# Nanobody substitutions at the surface of an Actinomycetes peptidase

The starting design is a nanobody (VHH) that lays its CDR3 along a strand of the target, a peptidase from Actinomycetes, while CDR1 and CDR2 meet the preceding loop. All structures and binding outcomes here come from computation rather than measurement.

Target sequence: MRARRRAARGPLALPGPLSPASVPAHRTPREEFDHLVAGVLAPLEKHFDAEPDEVEVVVEDVPLLPADWTDEVPLSNLSRRGDVALVVLYRRPLTDRCTSRVELEDRVWDVVLHRLAEVWQVSPDDLDPR

Starting nanobody: QVQLVETGGGLVQPGGSLRLSCTASGFTSNNALENWVRQAPGKGLEWLSGIKVDDGKIYYADSVKGRFTISRDNAKNTLYLQMNSLQPDDTAVYFCARWEYITDWDIETYWGQGTQVTVSS

Here is the predicted structure of the unmutated complex.
Amino acid sequence: MRARRRAARGPLALPGPLSPASVPAHRTPREEFDHLVAGVLAPLEKHFDAEPDEVEVVVEDVPLLPADWTDEVPLSNLSRRGDVALVVLYRRPLTDRCTSRVELEDRVWDVVLHRLAEVWQVSPDDLDPR
Amino acid sequence: QVQLVETGGGLVQPGGSLRLSCTASGFTSNNALENWVRQAPGKGLEWLSGIKVDDGKIYYADSVKGRFTISRDNAKNTLYLQMNSLQPDDTAVYFCARWEYITDWDIETYWGQGTQVTVSS
Repeated sequence: MRARRRAARGPLALPGPLSPASVPAHRTPREEFDHLVAGVLAPLEKHFDAEPDEVEVVVEDVPLLPADWTDEVPLSNLSRRGDVALVVLYRRPLTDRCTSRVELEDRVWDVVLHRLAEVWQVSPDDLDPR
Repeated sequence: QVQLVETGGGLVQPGGSLRLSCTASGFTSNNALENWVRQAPGKGLEWLSGIKVDDGKIYYADSVKGRFTISRDNAKNTLYLQMNSLQPDDTAVYFCARWEYITDWDIETYWGQGTQVTVSS
């Protein structure tokens, strides 16, 4: 099974397109990461409307791995089931591999851009507005 | 192109056994982990066990150690899960899933269709 949360609406999943929200002055680490991802997705929103393939970007804290895992821990997962592609960002692995918020934003941007390019079968350069 | 097909599910009495199979086709890399994952009615996904395709290293969730045995027949590209001492709370759809490493850090996950296991008296 993909790490799909469609029916479960897990607390780690982002809703569909991110919408503006009144964000409290204090944020948990998960809320901080969700806000970062929303910022990364904002410049790409037009592509979600224009491209025919449906894709969701979701956040999980950690991948489903055994406790005694000794190999590289993934930062992201592209999971496909039926007609929906699910791009999963792993918050803990991503944040643990970065030393600053700027580095984290760059890493998340790069991961998101490349995964969406894979889904829509375009060059990452074609999606990158920057 | 790539495909995973599960078989072997069914209805079994408590204390019984089943062997699930998952045949893989179309994959060209051995840098992968093949896994069994289940989903009980109304519950989330539960990872059960995995085996690395390249070196055969095996992992189990604590919840199934001693009752479930994962194995792989490399000549047939077939993953197995031997399930013993089954109880009603093992009732679920069982999926095989292949985690393929695209880079050192990123995976792509392929899923089978799932096979129903029902443990009922």

Numbering is sequential along each chain, with no antibody scheme applied. Binder Trp105, Ile107 and Thr109 form backbone hydrogen bonds with the target from Leu75 to Leu78. Binder Leu33, Trp47 and Tyr59 rest against the target loop around Pro66 and Trp69. Salt bridges join binder Lys52 to target Asp71, and binder Glu108 to target Arg80.

## 1. Positions 57, 101 and 108

Should leucine in place of Lys57, methionine in place of Tyr101 and leucine in place of Glu108 be adopted, the target is predicted to be held more weakly. The original residues hydrogen-bond to target Thr70, hydrogen-bond to the Glu72 backbone and pair with Arg80, respectively. The variant cannot be placed reliably. Losing those polar groups is a plausible cause, though no single substitution can be blamed. The start remains the working design.

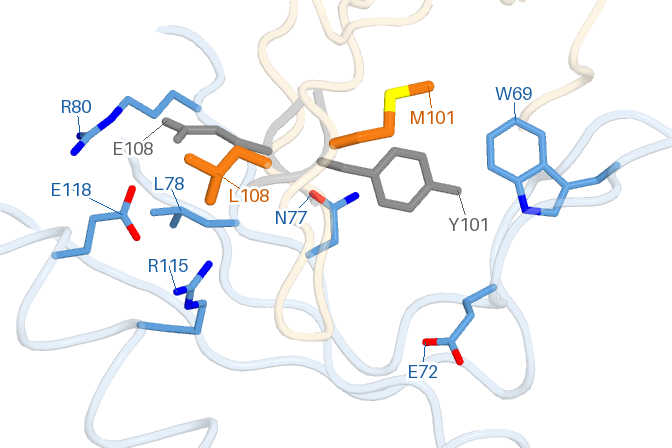
Leucine at 108 and methionine at 101 (orange, with the old side chains gray) are shown with target residues (blue) including Glu72, Leu78 and Arg80. These views use one predicted model apiece and draw its polar contacts as dashes; the text goes by what most predictions agree on, which may be fewer bonds.

## 2. Position 106

The variant with leucine in place of Asp106 brings no predicted gain and no loss. Aspartate hydrogen-bonds to target Ser76 and lies against Arg115, whereas leucine contacts Ser76 and Val111. New nonpolar contact may offset the lost bond at this CDR3 position. Asp106 stays.

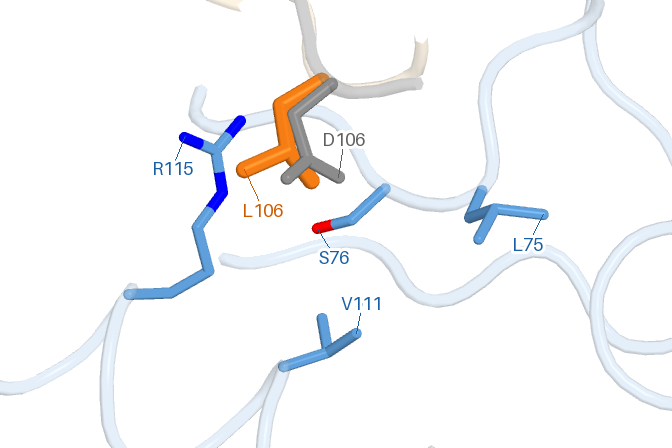
Leucine in place of Asp106 is shown with target Ser76, Val111 and Arg115.

## 3. Position 107

Proline in place of Ile107 makes the nanobody bind worse in the prediction. Isoleucine nestles against target Pro74 and Asn77 and pairs its backbone with Ser76 and Leu78. No dependable pose emerges for the variant, but proline lacks an amide hydrogen and restricts the backbone, so it probably disrupts that pairing. Ile107 is retained.

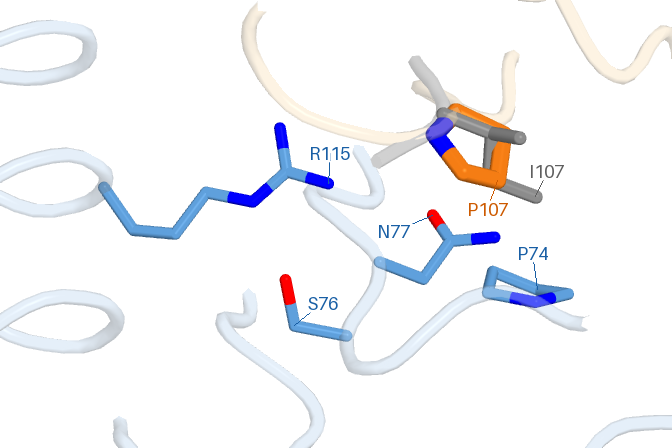
Proline in place of Ile107 is shown with target Pro74, Ser76 and Asn77.

## 4. Position 59

Carrying histidine in place of Tyr59, the nanobody is expected to be a weaker binder than the working design. This CDR2 tyrosine lies across target Pro66, Asp68 and Trp69. The variant's placement is uncertain, but a smaller, more polar ring may cover that loop less well. Tyrosine stays.

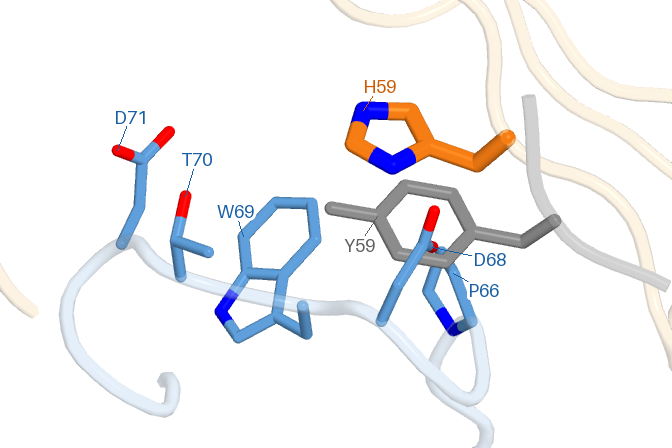
Histidine in place of Tyr59 is shown with target Pro66, Asp68 and Trp69.

## 5. Positions 107, 108 and 109

The short version for serine in place of Ile107, leucine in place of Glu108 and glutamine in place of Thr109: worse predicted binding. The original trio follows the target strand, and the variant has no trustworthy pose. It gives up the hydrophobic bulk beside target Pro74, the charge facing Arg80 and the hydroxyl near Asn77. Any of these could matter, and all three substitutions are dropped.

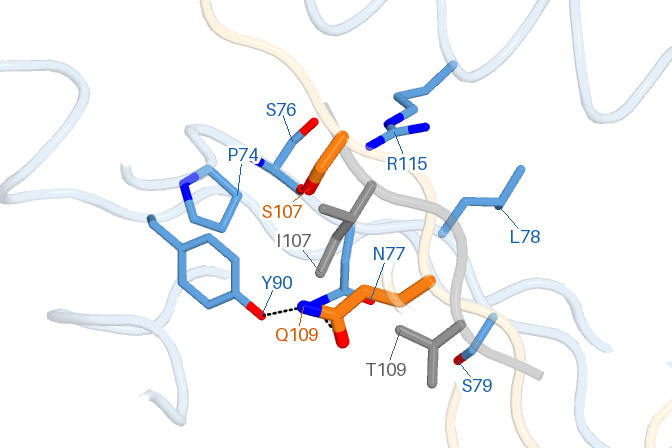
Serine at 107 and glutamine at 109 are shown with target Pro74, Asn77, Leu78 and Ser79.

## 6. Position 104

With glutamate in place of Asp104, the computed affinity is higher than the working design's. Either side chain at this CDR3 position only grazes target Glu72. Elsewhere, binder Trp99 loses contact with target Leu64, and binder Ile107 loses a backbone hydrogen bond to target Arg115. The contacts do not explain the gain. Glu104 enters the working design.

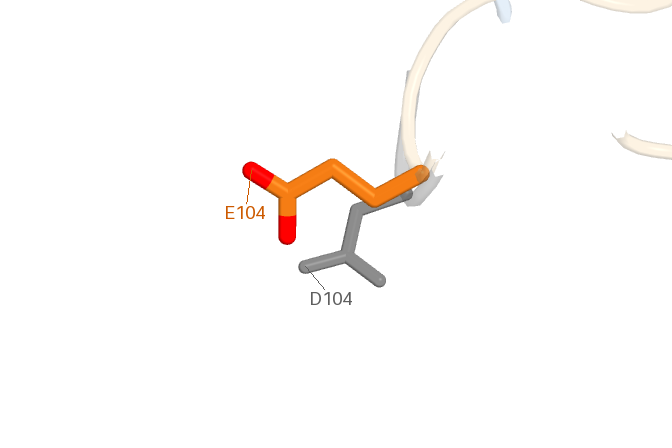
Glutamate in place of Asp104 is shown with no target residue near enough to draw.

## 7. Position 101

Should phenylalanine in place of Tyr101 be adopted, the target is expected to be held about equally tightly. This CDR3 residue trades a hydrogen bond to the backbone of target Glu72 for contact with Trp69, and the pose moves. Binder Lys52 also reaches Trp69, and binder Thr109 gains a hydrogen bond to target Ser79, but target Arg80 loses its bonds to binder Glu108 and Thr109. These changes may cancel. Tyr101 stays.

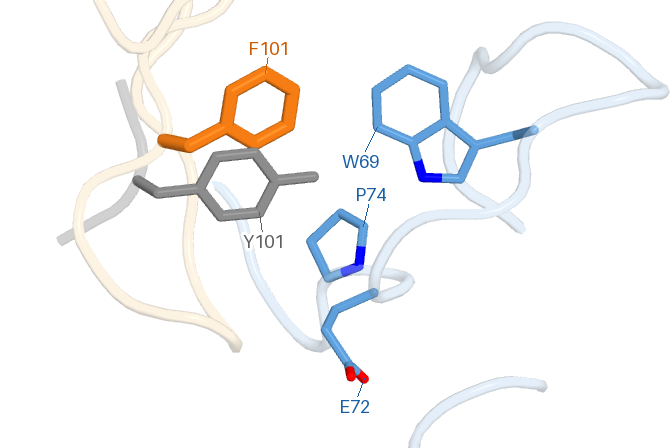
Phenylalanine in place of Tyr101 is shown with target Trp69, Glu72 and Pro74.

## 8. Positions 99, 106 and 108

The variant with isoleucine in place of Trp99, phenylalanine in place of Asp106 and aspartate in place of Glu108 is a keeper, predicted to bind better. Within CDR3, residue 99 exchanges target Leu65 for Pro11 and Leu12. Residue 106 gives up its hydrogen bond to target Ser76 and spreads its ring over Ser76 and the helix residues Val111 and Arg115. Residue 108 switches its salt bridge from target Arg80 to Arg115, still near the like-charged Glu118.

Binder Trp105 also gains a backbone bond to target Ser76, and binder Ile107 recovers its bond to Arg115. A better fit between strand and helix is a reasonable inference, but the credit belongs to the set, and all three go forward.

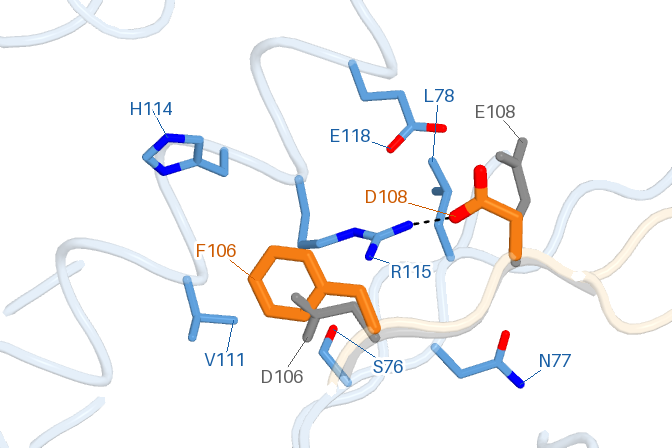
Aspartate at 108 and phenylalanine at 106 are shown with target Ser76, Val111, Arg115 and Glu118.

## 9. Position 104

Aspartate in place of Glu104 makes the nanobody bind no differently, as modelled. Both acids now lie against target Glu72, close to its matching charge. The earlier advantage of glutamate therefore seems to depend on the surrounding sequence. Glu104 is retained.

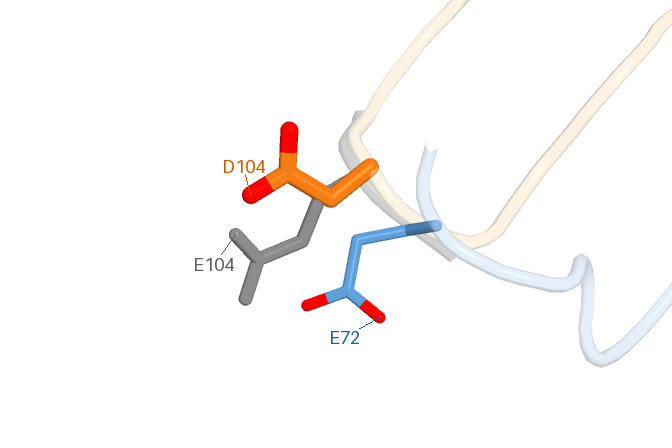
Aspartate in place of Glu104 is shown with target Glu72.

## 10. Position 110

Carrying asparagine in place of Tyr110, the nanobody is predicted to be a stronger binder than the working design. The tyrosine, at the end of CDR3, leans on target Arg80, which asparagine hardly reaches. Less bulk might help the neighbouring backbone settle, but the contacts offer no clear explanation. Asn110 is carried forward.

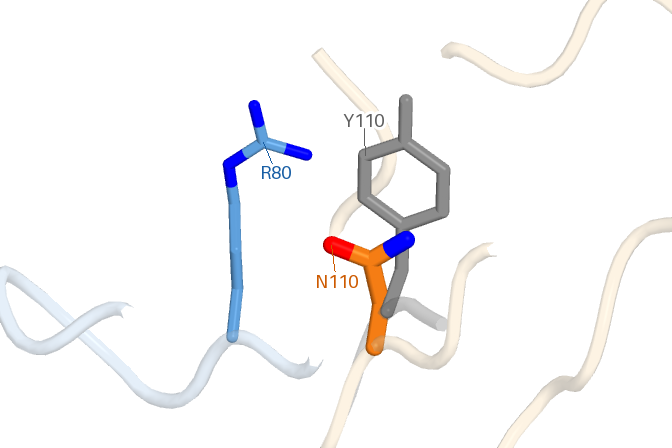
Asparagine in place of Tyr110 is shown with target Arg80.

## 11. Positions 105, 108 and 109

The short version for leucine in place of Trp105, lysine in place of Asp108 and serine in place of Thr109: worse expected binding. Leucine still touches target Leu75 and adds Glu72 and Arg97, but the backbone bond to Ser76 disappears. Lysine pairs with target Glu118 instead of Arg115, while serine keeps threonine's hydrogen bonds and adds one to Ser79.

The nanobody also shifts, and its Ile107 loses the bond to target Arg115. The new contacts apparently fail to make up for the losses, though the individual effects cannot be separated. None of the three is kept.

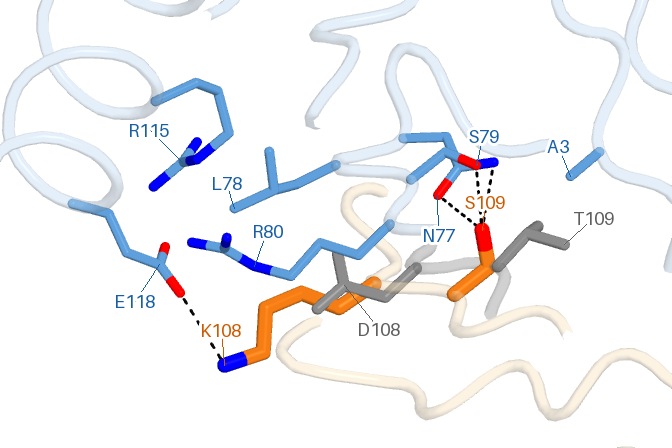
Serine at 109 and lysine at 108 are shown with target Asn77, Ser79, Arg115 and Glu118.

## 12. Position 106

With glutamine in place of Phe106, the modelled affinity seems about the same as the working design's. Glutamine keeps the contact with target Arg115 but gives up Ser76 and Val111. The ring thus looks dispensable, a caution against crediting it alone for variant 8. Phe106 stays.

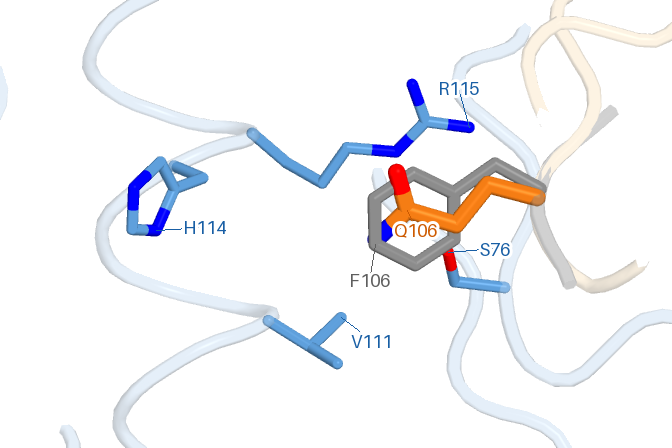
Glutamine in place of Phe106 is shown with target Ser76, Val111, His114 and Arg115.

## 13. Position 104

Should alanine in place of Glu104 be adopted, the predicted hold on the target is about unchanged. Glutamate here only brushes target Glu72 and Val73, and alanine just skims Glu72. With so little contact, there is probably little to lose by shortening the side chain. The working design keeps Glu104.

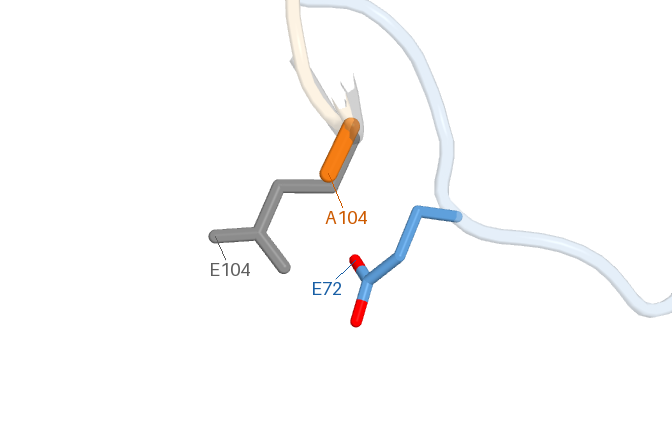
Alanine in place of Glu104 is shown with target Glu72.

## 14. Position 101

The variant with phenylalanine in place of Tyr101, made on the current working design, is one to keep, with better computed binding. Both rings rest on target Trp69. In variant 7 the tyrosine had a hydrogen bond to lose, but here it has none. Removing an unpartnered hydroxyl beside an aromatic surface may explain the different result. Phe101 is adopted.

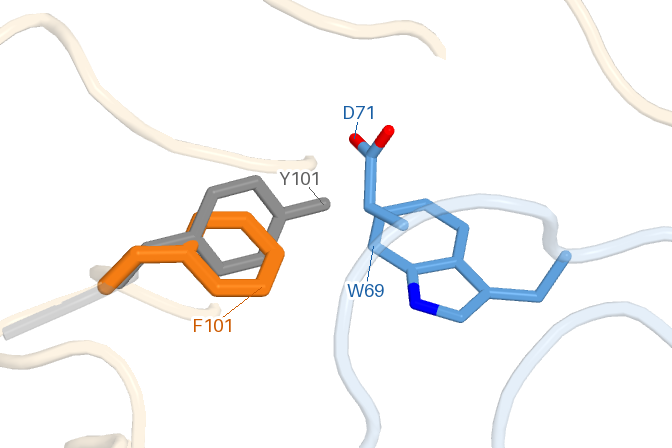
Phenylalanine in place of Tyr101 is shown with target Trp69 and Asp71.

## 15. Position 52

Glutamate in place of Lys52 makes no real difference to predicted binding. The CDR2 lysine lies against target Trp69 and forms a salt bridge with Asp71, whereas glutamate scarcely meets Trp69. The contacts do not explain why charge reversal is tolerated, although salt bridges open to water often contribute little. Lys52 stays.

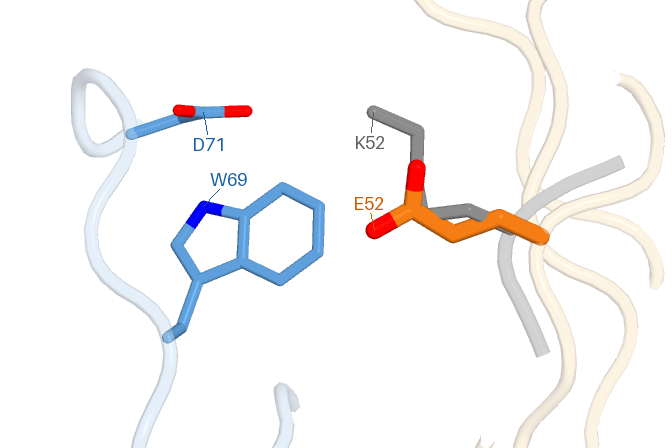
Glutamate in place of Lys52 is shown with target Trp69 and Asp71.

## The resulting design

The best design overall is variant 14, predicted to bind far better than the start, with a confidently modelled interface. It carries Ile99, Phe101, Glu104, Phe106, Asp108 and Asn110, all in CDR3.

Final nanobody: QVQLVETGGGLVQPGGSLRLSCTASGFTSNNALENWVRQAPGKGLEWLSGIKVDDGKIYYADSVKGRFTISRDNAKNTLYLQMNSLQPDDTAVYFCARIEFITEWFIDTNWGQGTQVTVSS

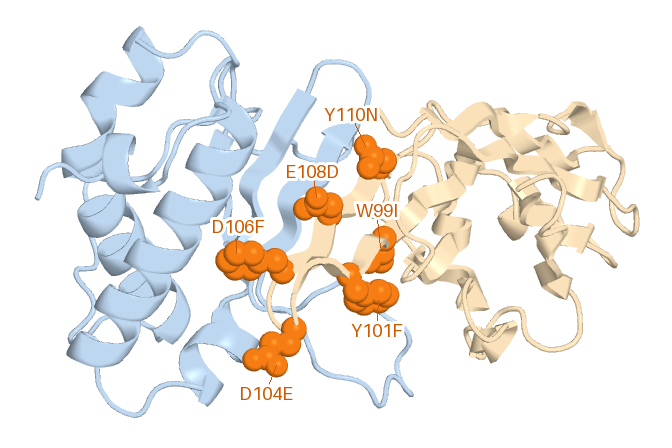
The whole final complex is shown with the target pale blue, the binder pale orange and the side chains that differ from the start as orange spheres.

## What this target wants from a binder

The predictions favor a CDR3 that pairs its backbone with target Leu75 through Arg80. Binder Trp105, Ile107 and Thr109 carry that pairing, and framework Trp111 extends it. The favored pattern is a large aromatic at 105, a branched hydrophobic residue at 107, an acid at 108 facing target Arg115, and threonine at 109. Of these, only 107 is tested alone.

Against the target loop around Pro66 and Trp69, the predictions favor aromatic rings: tyrosine at binder position 59 and, once the other CDR3 substitutions are present, phenylalanine at 101. Asparagine is preferred to tyrosine at 110. Binder positions 52 and 106 look tolerant, as does 104 in the later designs.

The changes to avoid, by these predictions, are proline at 107, histidine at 59, removing the polar groups at 57, 101 and 108 together, and replacing several strand-pairing residues at once.